Engineer: What surface of the target does the binder cover?

Analyst: It covers a group of helices and a neighbouring strand edge on a Streptomyces amylo-alpha-1,6-glucosidase. The 90-residue minibinder pairs its first strand with that edge and lays its helices over a hydrophobic patch bordered by charged residues. All structures and outcomes here are computed, not measured.

Engineer: The target sequence is: MNGRVHWSVPKLLAARLSAPDLDSGHGLRTLSSDSVAYNPYGYHIGSIWPHDTAIAVHGLVRAGFPEAAASLSEGLLTASAAFDARLPELFAGHGAATDARPSPYPASCRPQAWAAASSVMILQSVLGLSADVPGGTLTVAPGFVEAYRPLKVEGLDVAGGRLDISVDADGTAHIEAPKGLVVRRQHTTPR

The starting binder is: GTTRVYLLDKDGKPLLILTIDASPKDDSEESKAYLNTIIMALIAAFLNTLAKNGRKADPEVVKKIKARLEKILEANLPDNLSITFTIEIP

Predicted complex (target, then binder):
């Protein structure tokens, strides 16, 4: 047994991103709510960007911090439901503890592509898969979240078809995909 | 449609089964996307609660999961959509 204790950069970052001054309960704030510069209506200084949140969720899963990833992903999915599944590019940084619904950002007009991209990235983070439906591929990153495996999901709706996925205890994924999707397996380095 | 999520033990035997039965309001992309968002929120809450409480098939963990999923539905499900779920210890 190694008697040394080291604080890795990924562990420090995960602790930072899961703190309530950044994890709003509706997604990741662009600046800590404890900062003197914080403005919940600040474009890059307090607001929440679904795409940035989804990127952070994806990175946290890969780095082995599923609790932090789950908190941010649940917040973003809750916010998505409040925006009728059409997340804007950004919304105001108010916390879930004070506002049950996220507050829209004034003059925000955003295409549904942002909502679709964010949903795919969150699904990828939760289930360890990534879909390129126009390209006809489904990528699986086995072994990504040890805390959730082994597990099996049946009947997930992807591109109008039904997907079944299971992940073994060792991280190996097994997939039955809709016709026309090519399944690729992506190997990841264990943590 | 029906989505099932199985929490498995190390031998692949089911410990808990979440079943979600959901019907879109219509065939519009908006209705299907909204329904899928709620389904993913339910799955995420199921998995997150298990991670926080250990991967256990006991009634108190199931009770916490049910309470959390019910809150998600109460907050997000419009009156005209049908989503129900069950959690089973096989």
């Amino acid at each position: 047994m190694n008697g040394r204790v080291h604080w890795s950069v990924p562990k420090l970052l995960a602790a930072r991103l899961s703190a309530p001054d950044l994890d709003s309960g509706h997604g990741l704030r662009t600046l800590s709510s404890d900062s003197v510069a914080y403005n919940p209506y600040g474009y890059h200084i307090g607001s929440i960007w679904p795409h940035d949140t989804a990127i952070a969720v994806h990175g946290l899963v890969r780095a082995g911090f599923p609790e932090a990833a789950a908190s941010l992903s649940e917040g973003l999915l809750t916010a998505s439901a409040a925006f009728d599944a059409r997340l804007p590019e950004l919304f105001a940084g108010h916390g879930a503890a004070t506002d049950a619904r996220p507050s829209p950002y004034p003059a925000s007009c955003r295409p549904q592509a942002w909502a679709a991209a964010s949903s795919v990235m969150i699904l990828q983070s939760v289930l360890g898969l990534s879909a390129d439906v126009p390209g006809g591929t489904l990528t699986v990153a086995p072994g990504f979240v040890e805390a959730y495996r082994p597990l099996k999901v049946e009947g997930l709706d992807v591109a109008g078809g039904r997907l079944d996925i299971s992940v073994d205890a060792d991280g190996t994924a097994h997939i039955e995909a809709p016709k026309g999707l090519v399944v690729r397996r992506q190997h990841t380095t264990p943590r | 449609g029906t989505t099932r999520v199985y929490l498995l033990d190390k031998d692949g035997k089911p410990l808990l089964i979440l079943t979600i039965d959901a019907s879109p309001k219509d065939d519009s992309e908006e209705s299907k996307a909204y329904l899928n968002t709620i389904i993913m929120a339910l799955i995420a809450a199921f998995l997150n609660t298990l991670a926080k409480n250990g991967r256990k098939a006991d009634p108190e963990v199931v009770k916490k999961i049910k309470a959390r999923l019910e809150k998600i539905l109460e907050a997000n499900l419009p009156d005209n959509l049908s989503i129900t779920f069950t959690i089973e210890i096989p």

What does Ala44Asn + Asn76Leu do in the binder's helices?

Analyst: Predicted affinity stays about the same. Ala44 only grazes target Leu77 and Val126, whereas asparagine rests against Leu77. Position 76 meets target Ala81 with either side chain. The starting design remains the running best.

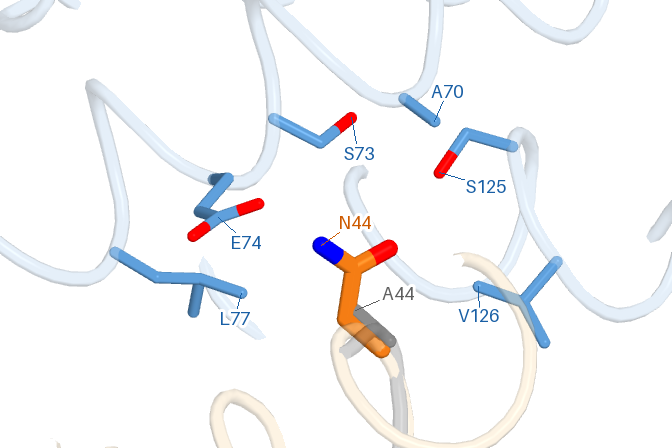
Ala44Asn is shown near target Leu77 and Val126, with the old side chain gray, the new one orange and target residues blue. Each close-up shows one of several predicted models, with close polar atoms joined by dashes; some don't hold up in repeat predictions, and the text doesn't count them.

Engineer: And Thr2Ile + Thr3Val, in the first strand?

Analyst: Predicted binding hardly changes, so neither is kept. Position 2 loses its backbone hydrogen bond to target Arg162, position 3 loses its bond to the backbone of target Gly155, and both new residues merely brush the surface. Those bonds appear dispensable.

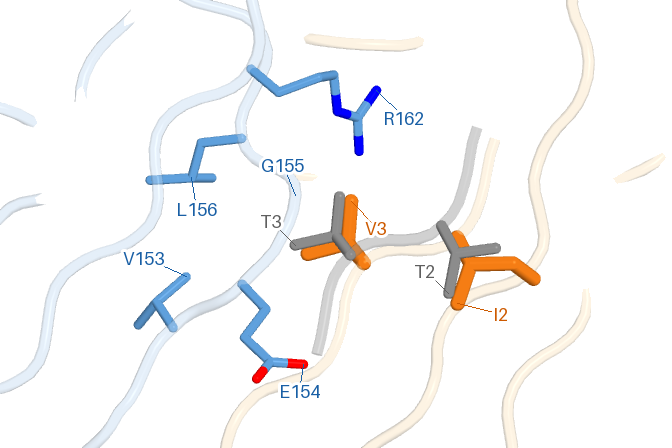
Thr2Ile + Thr3Val is shown beside target Glu154, Gly155 and Arg162.

Engineer: How does Tyr6Phe + Thr37Val fare?

Analyst: It leaves predicted affinity about level and is set aside. Without the hydroxyl, Phe6 cannot hydrogen-bond to target Glu154, but it retains the ring contacts and the backbone pairing with target Lys152. In the first helix, Val37 fits more closely than threonine against target Ser80, Ala81 and Ala85, while binder Glu30 loses its salt bridge to target Arg86.

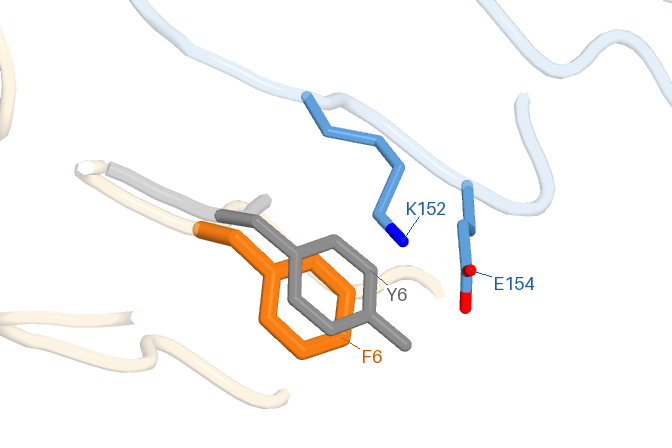
Tyr6Phe is shown with target Lys152 and Glu154.

Engineer: What about Tyr34Gln + Thr37Met, both in the first helix?

Analyst: This candidate is predicted to bind much like the start, which stays. Tyr34 lies against target Asp84 and Ala85; glutamine keeps only Asp84 and hydrogen-bonds to it. Met37 turns threonine's light touch into packing with target Leu77, Ala85 and Ser118, without evident benefit.

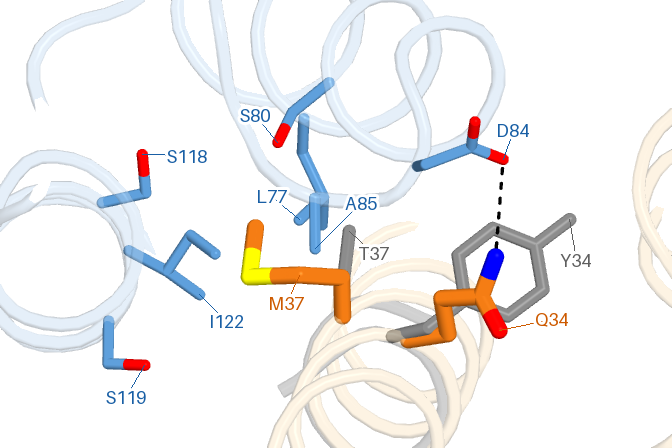
Tyr34Gln + Thr37Met is shown among target Leu77, Asp84, Ala85 and Ser118.

Engineer: What comes of Leu8Glu + Ala44Leu?

Analyst: No appreciable change in affinity is predicted, and both are dropped. On the strand, Glu8 preserves the backbone bond to target Pro150 but gives up leucine's contact with target Leu151. The larger Leu44 reaches target Ser73 and Glu74, while binder Ala41 loses its hold on target Leu77.

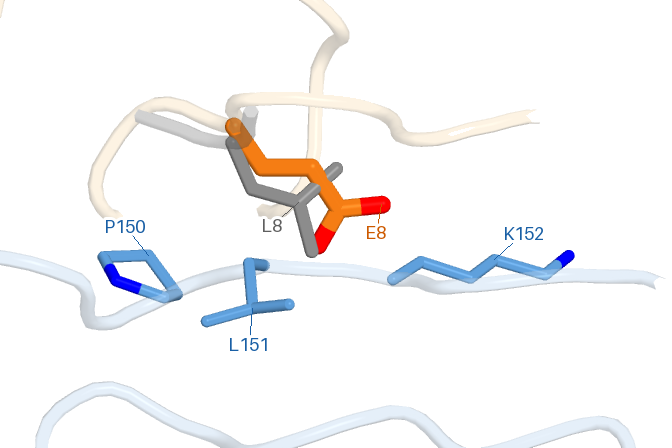
Leu8Glu is shown alongside target Pro150, Leu151 and Lys152.

Engineer: And Arg4Lys + Arg55Val?

Analyst: Predicted affinity is essentially unchanged, so the start stands. Position 4 pairs with target Glu154 through its backbone, which lysine does equally well. In a binder loop, Val55 exchanges arginine's hydrogen bonds to the backbone of target Ala147 and Pro150 for nonpolar contact with Ala147.

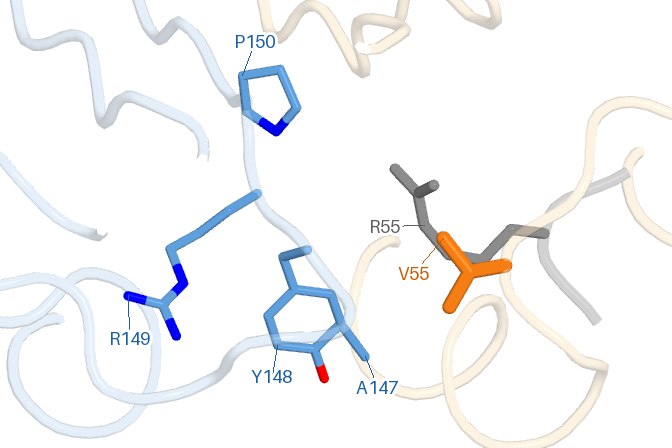
Arg55Val is shown near target Ala147 through Pro150.

Engineer: What happens with Leu47Ile + Asn76Ala?

Analyst: The pair is predicted to neither strengthen nor weaken binding noticeably, and is not retained. In the first helix, Leu47 contacts target Tyr148, and isoleucine adds target Val126 and Leu151. The short Ala76 largely withdraws from target Ala81. The effects may cancel, or both may be small.

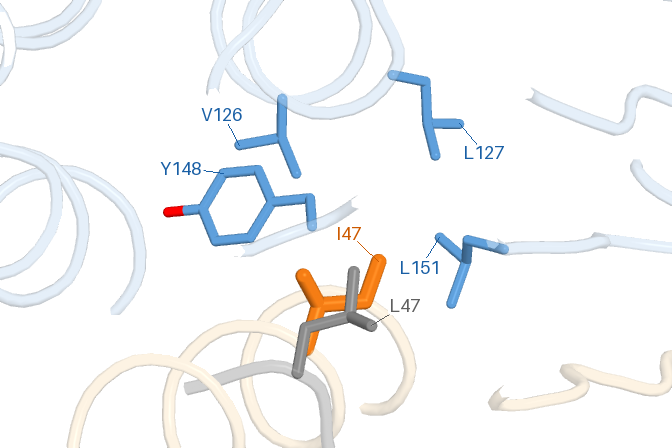
Leu47Ile is shown with target Val126, Tyr148 and Leu151.

Engineer: How about the neighbouring mutations Met40Val + Ala41Met?

Analyst: Predicted binding holds steady, and the running best is unchanged. One side chain shrinks and the other grows, yet position 40 still meets target Leu123 and position 41 target Leu77. This helix face seems to accept hydrophobic residues of different sizes.

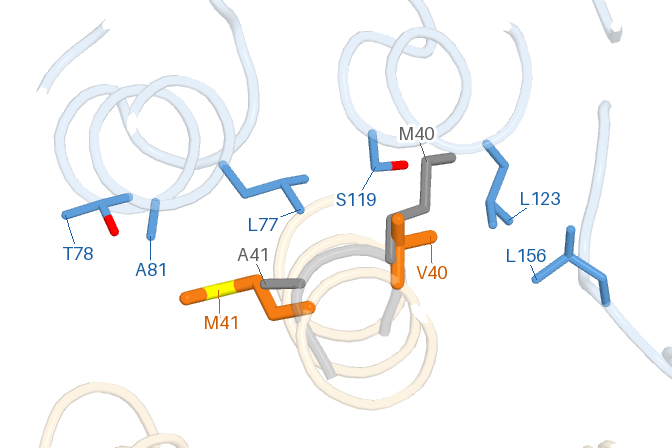
Met40Val + Ala41Met is shown facing target Leu77 and Leu123.

Engineer: What does Leu8Glu + Glu30Ala give?

Analyst: About the same predicted affinity, so neither carries forward. Glu8 again keeps its backbone bond and loses target Leu151. Ala30, in the first helix, removes the salt bridge to target Arg86 and has no lasting contact, suggesting that this bridge contributes little.

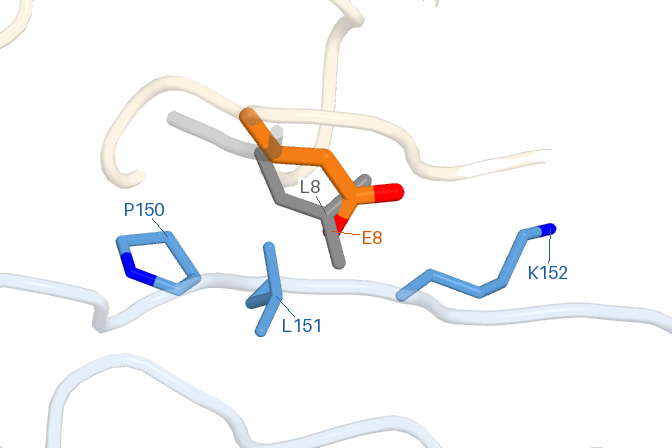
Leu8Glu is shown next to target Pro150 and Leu151.

Engineer: And Tyr34Arg + Lys71Glu?

Analyst: This candidate is predicted to strengthen binding and becomes the running best. Arg34 gives up tyrosine's contact with target Ala85 but stays against target Asp84, now forming a salt bridge. Binder Ala41 also settles against target Thr78, and binder Ala44 and Ala45 against target Glu74. Position 71, in the second helix, has no persistent target contact before or after. Charge pairing is the likely explanation, though the two mutations are not separated.

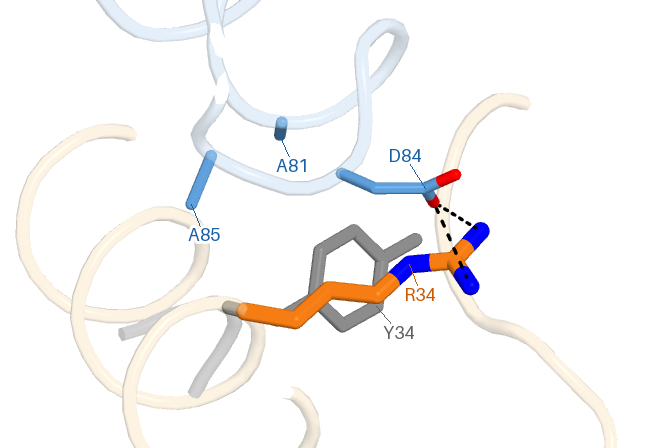
Tyr34Arg is shown with target Ala81, Asp84 and Ala85.

Engineer: On that background, what does Leu8Arg + Arg55Asn do?

Analyst: Predicted affinity decreases, and the pair is discarded. Arg8 gains a salt bridge to target Asp168 but loses target Leu151. Asn55 keeps the hydrogen bond to target Ala147 and loses the one to target Pro150. Earlier candidates tolerate similar losses at each position separately, so the contacts do not clearly explain the decline.

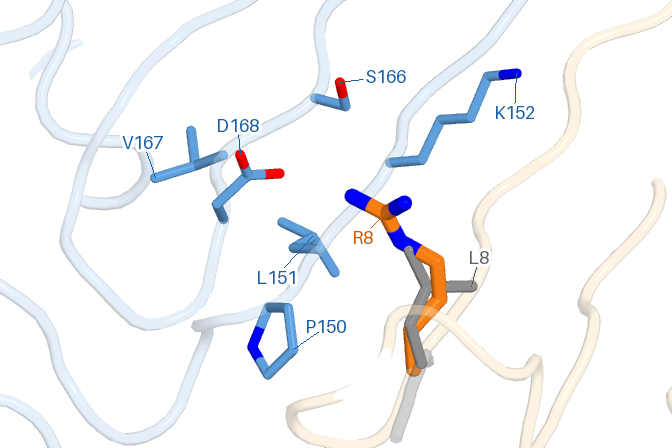
Leu8Arg is shown near target Pro150, Leu151 and Asp168.

Engineer: How does Arg34Lys + Ala44Leu compare?

Analyst: It roughly matches the running best in predicted affinity, so Arg34 and Ala44 stay. Lysine preserves the salt bridge to target Asp84, supporting the idea that positive charge is what matters there. Leu44 adds target Ser73 and Tyr148 to alanine's contact with target Glu74, to no apparent advantage.

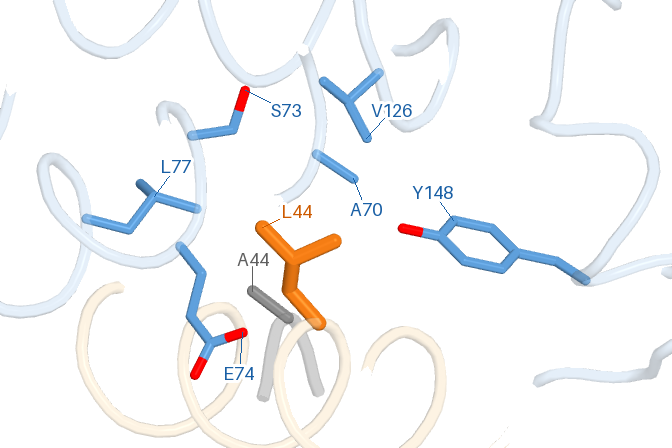
Ala44Leu is shown among target Ser73, Glu74 and Tyr148.

Engineer: What about Thr3Asn + Val5Tyr, on the first strand?

Analyst: These mutations are predicted to weaken binding and are not kept. Asn3 loses threonine's hydrogen bond to target Gly155. Val5 touches target Leu151 and Val153, but tyrosine retains only Val153. Binder Leu47 also loses Leu151, and binder Thr2 its bond to target Arg162. Since the same hydrogen bonds vanish harmlessly with Thr2Ile + Thr3Val, a poorly fitting aromatic ring at position 5 is the likelier cause, though it is not isolated.

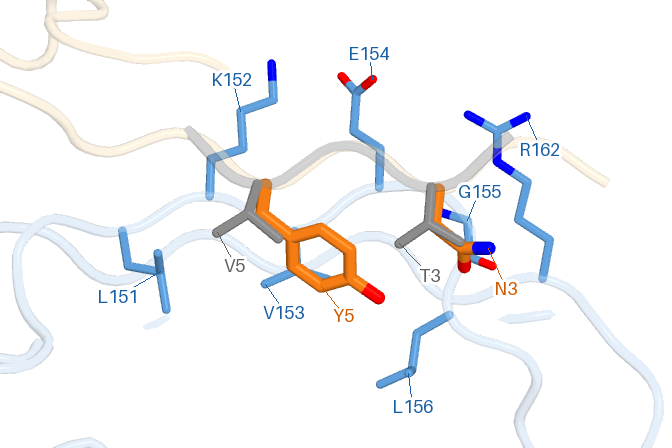
Thr3Asn + Val5Tyr is shown along target Leu151, Val153 and Gly155.

Engineer: And Arg4Lys + Ala51Val?

Analyst: Predicted binding barely moves, leaving the running best in place. Lys4 maintains the backbone pairing with target Glu154. In the first helix, Val51 keeps alanine's contact with target Tyr148 and extends to target Pro66 and Glu67, so there seems to be room but little reward for filling it.

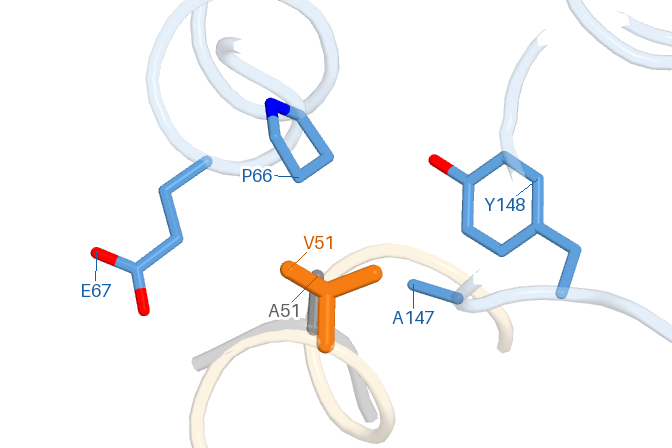
Ala51Val is shown with target Pro66, Glu67 and Tyr148.

Engineer: What is the effect of Thr2His + Leu47Trp?

Analyst: Predicted affinity is similar, and neither is adopted. His2 loses the backbone bond to target Arg162. Trp47 stays against target Leu151 but trades target Tyr148 for Val126, and binder Leu8 loses its backbone bond to target Pro150. The large ring appears to be accommodated with some rearrangement.

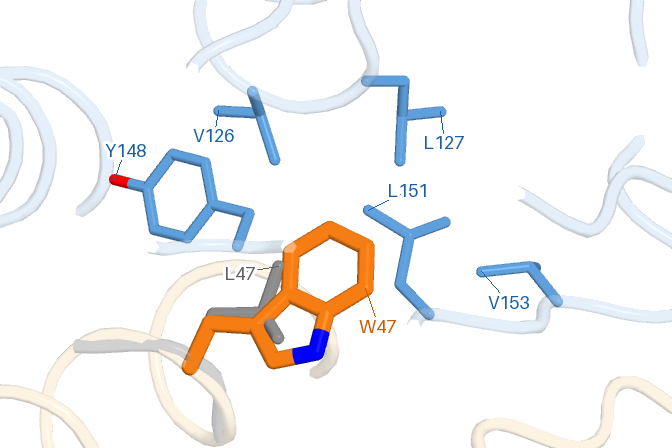
Leu47Trp is shown beside target Val126, Tyr148 and Leu151.

Engineer: How does Val5Met + Ile87Val fare?

Analyst: Predicted affinity increases, and both mutations join the running best. Met5 contacts target Leu151 and Val153 just as valine does, while binder Leu47 shifts from target Leu151 to Phe144. Position 87, in the third strand, makes no sustained target contact in either form. Flexible methionine may fill this hydrophobic space better, but an effect of Val87 through the binder's fold cannot be excluded.

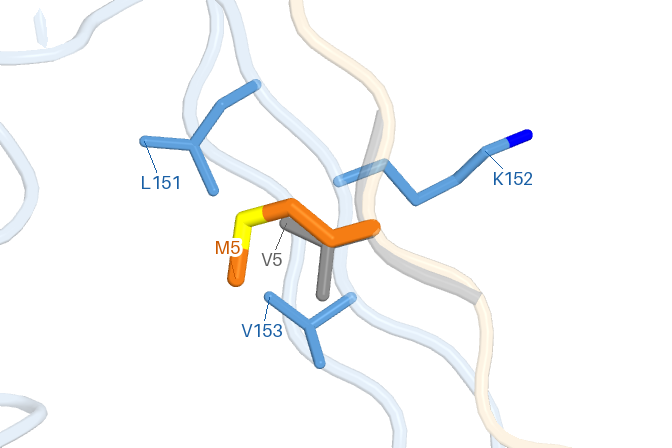
Val5Met is shown against target Leu151, Lys152 and Val153.

Engineer: Which design is best overall?

Analyst: The one carrying Val5Met + Tyr34Arg + Lys71Glu + Ile87Val, which is predicted to bind more strongly than the start and has a confidently modelled interface. Its sequence is: GTTRMYLLDKDGKPLLILTIDASPKDDSEESKARLNTIIMALIAAFLNTLAKNGRKADPEVVKKIKARLEEILEANLPDNLSITFTVEIP

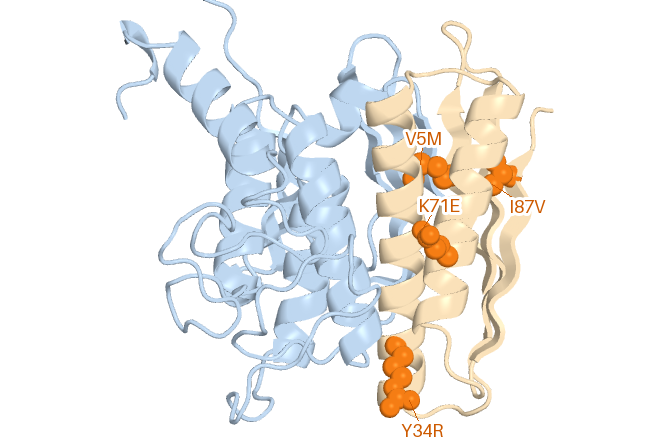
The final complex is shown with the target pale blue, the binder pale orange and side chains that differ from the start as orange spheres.

Engineer: So what does this target want from a binder?

Analyst: The predictions favor a strand whose backbone at positions 4, 6 and 8 pairs with target Glu154, Lys152 and Pro150, with a nonaromatic hydrophobic residue such as methionine at 5 facing target Leu151 and Val153. They also favor arginine or lysine at binder position 34, opposite target Asp84. Both side-chain preferences are inferred from paired mutations.

Between those sites, binder positions 40, 41 and 47 cover the patch around target Leu77, Val126 and Tyr148 and accept hydrophobic residues of several sizes, while binder Asn48 and Arg68 supply polar partners for target Glu74. Extra bulk at binder positions 37, 44 or 51 brings no predicted gain in these candidates. The combinations to avoid are tyrosine at 5 with asparagine at 3, and arginine at 8 with asparagine at 55, both of which are predicted to weaken binding.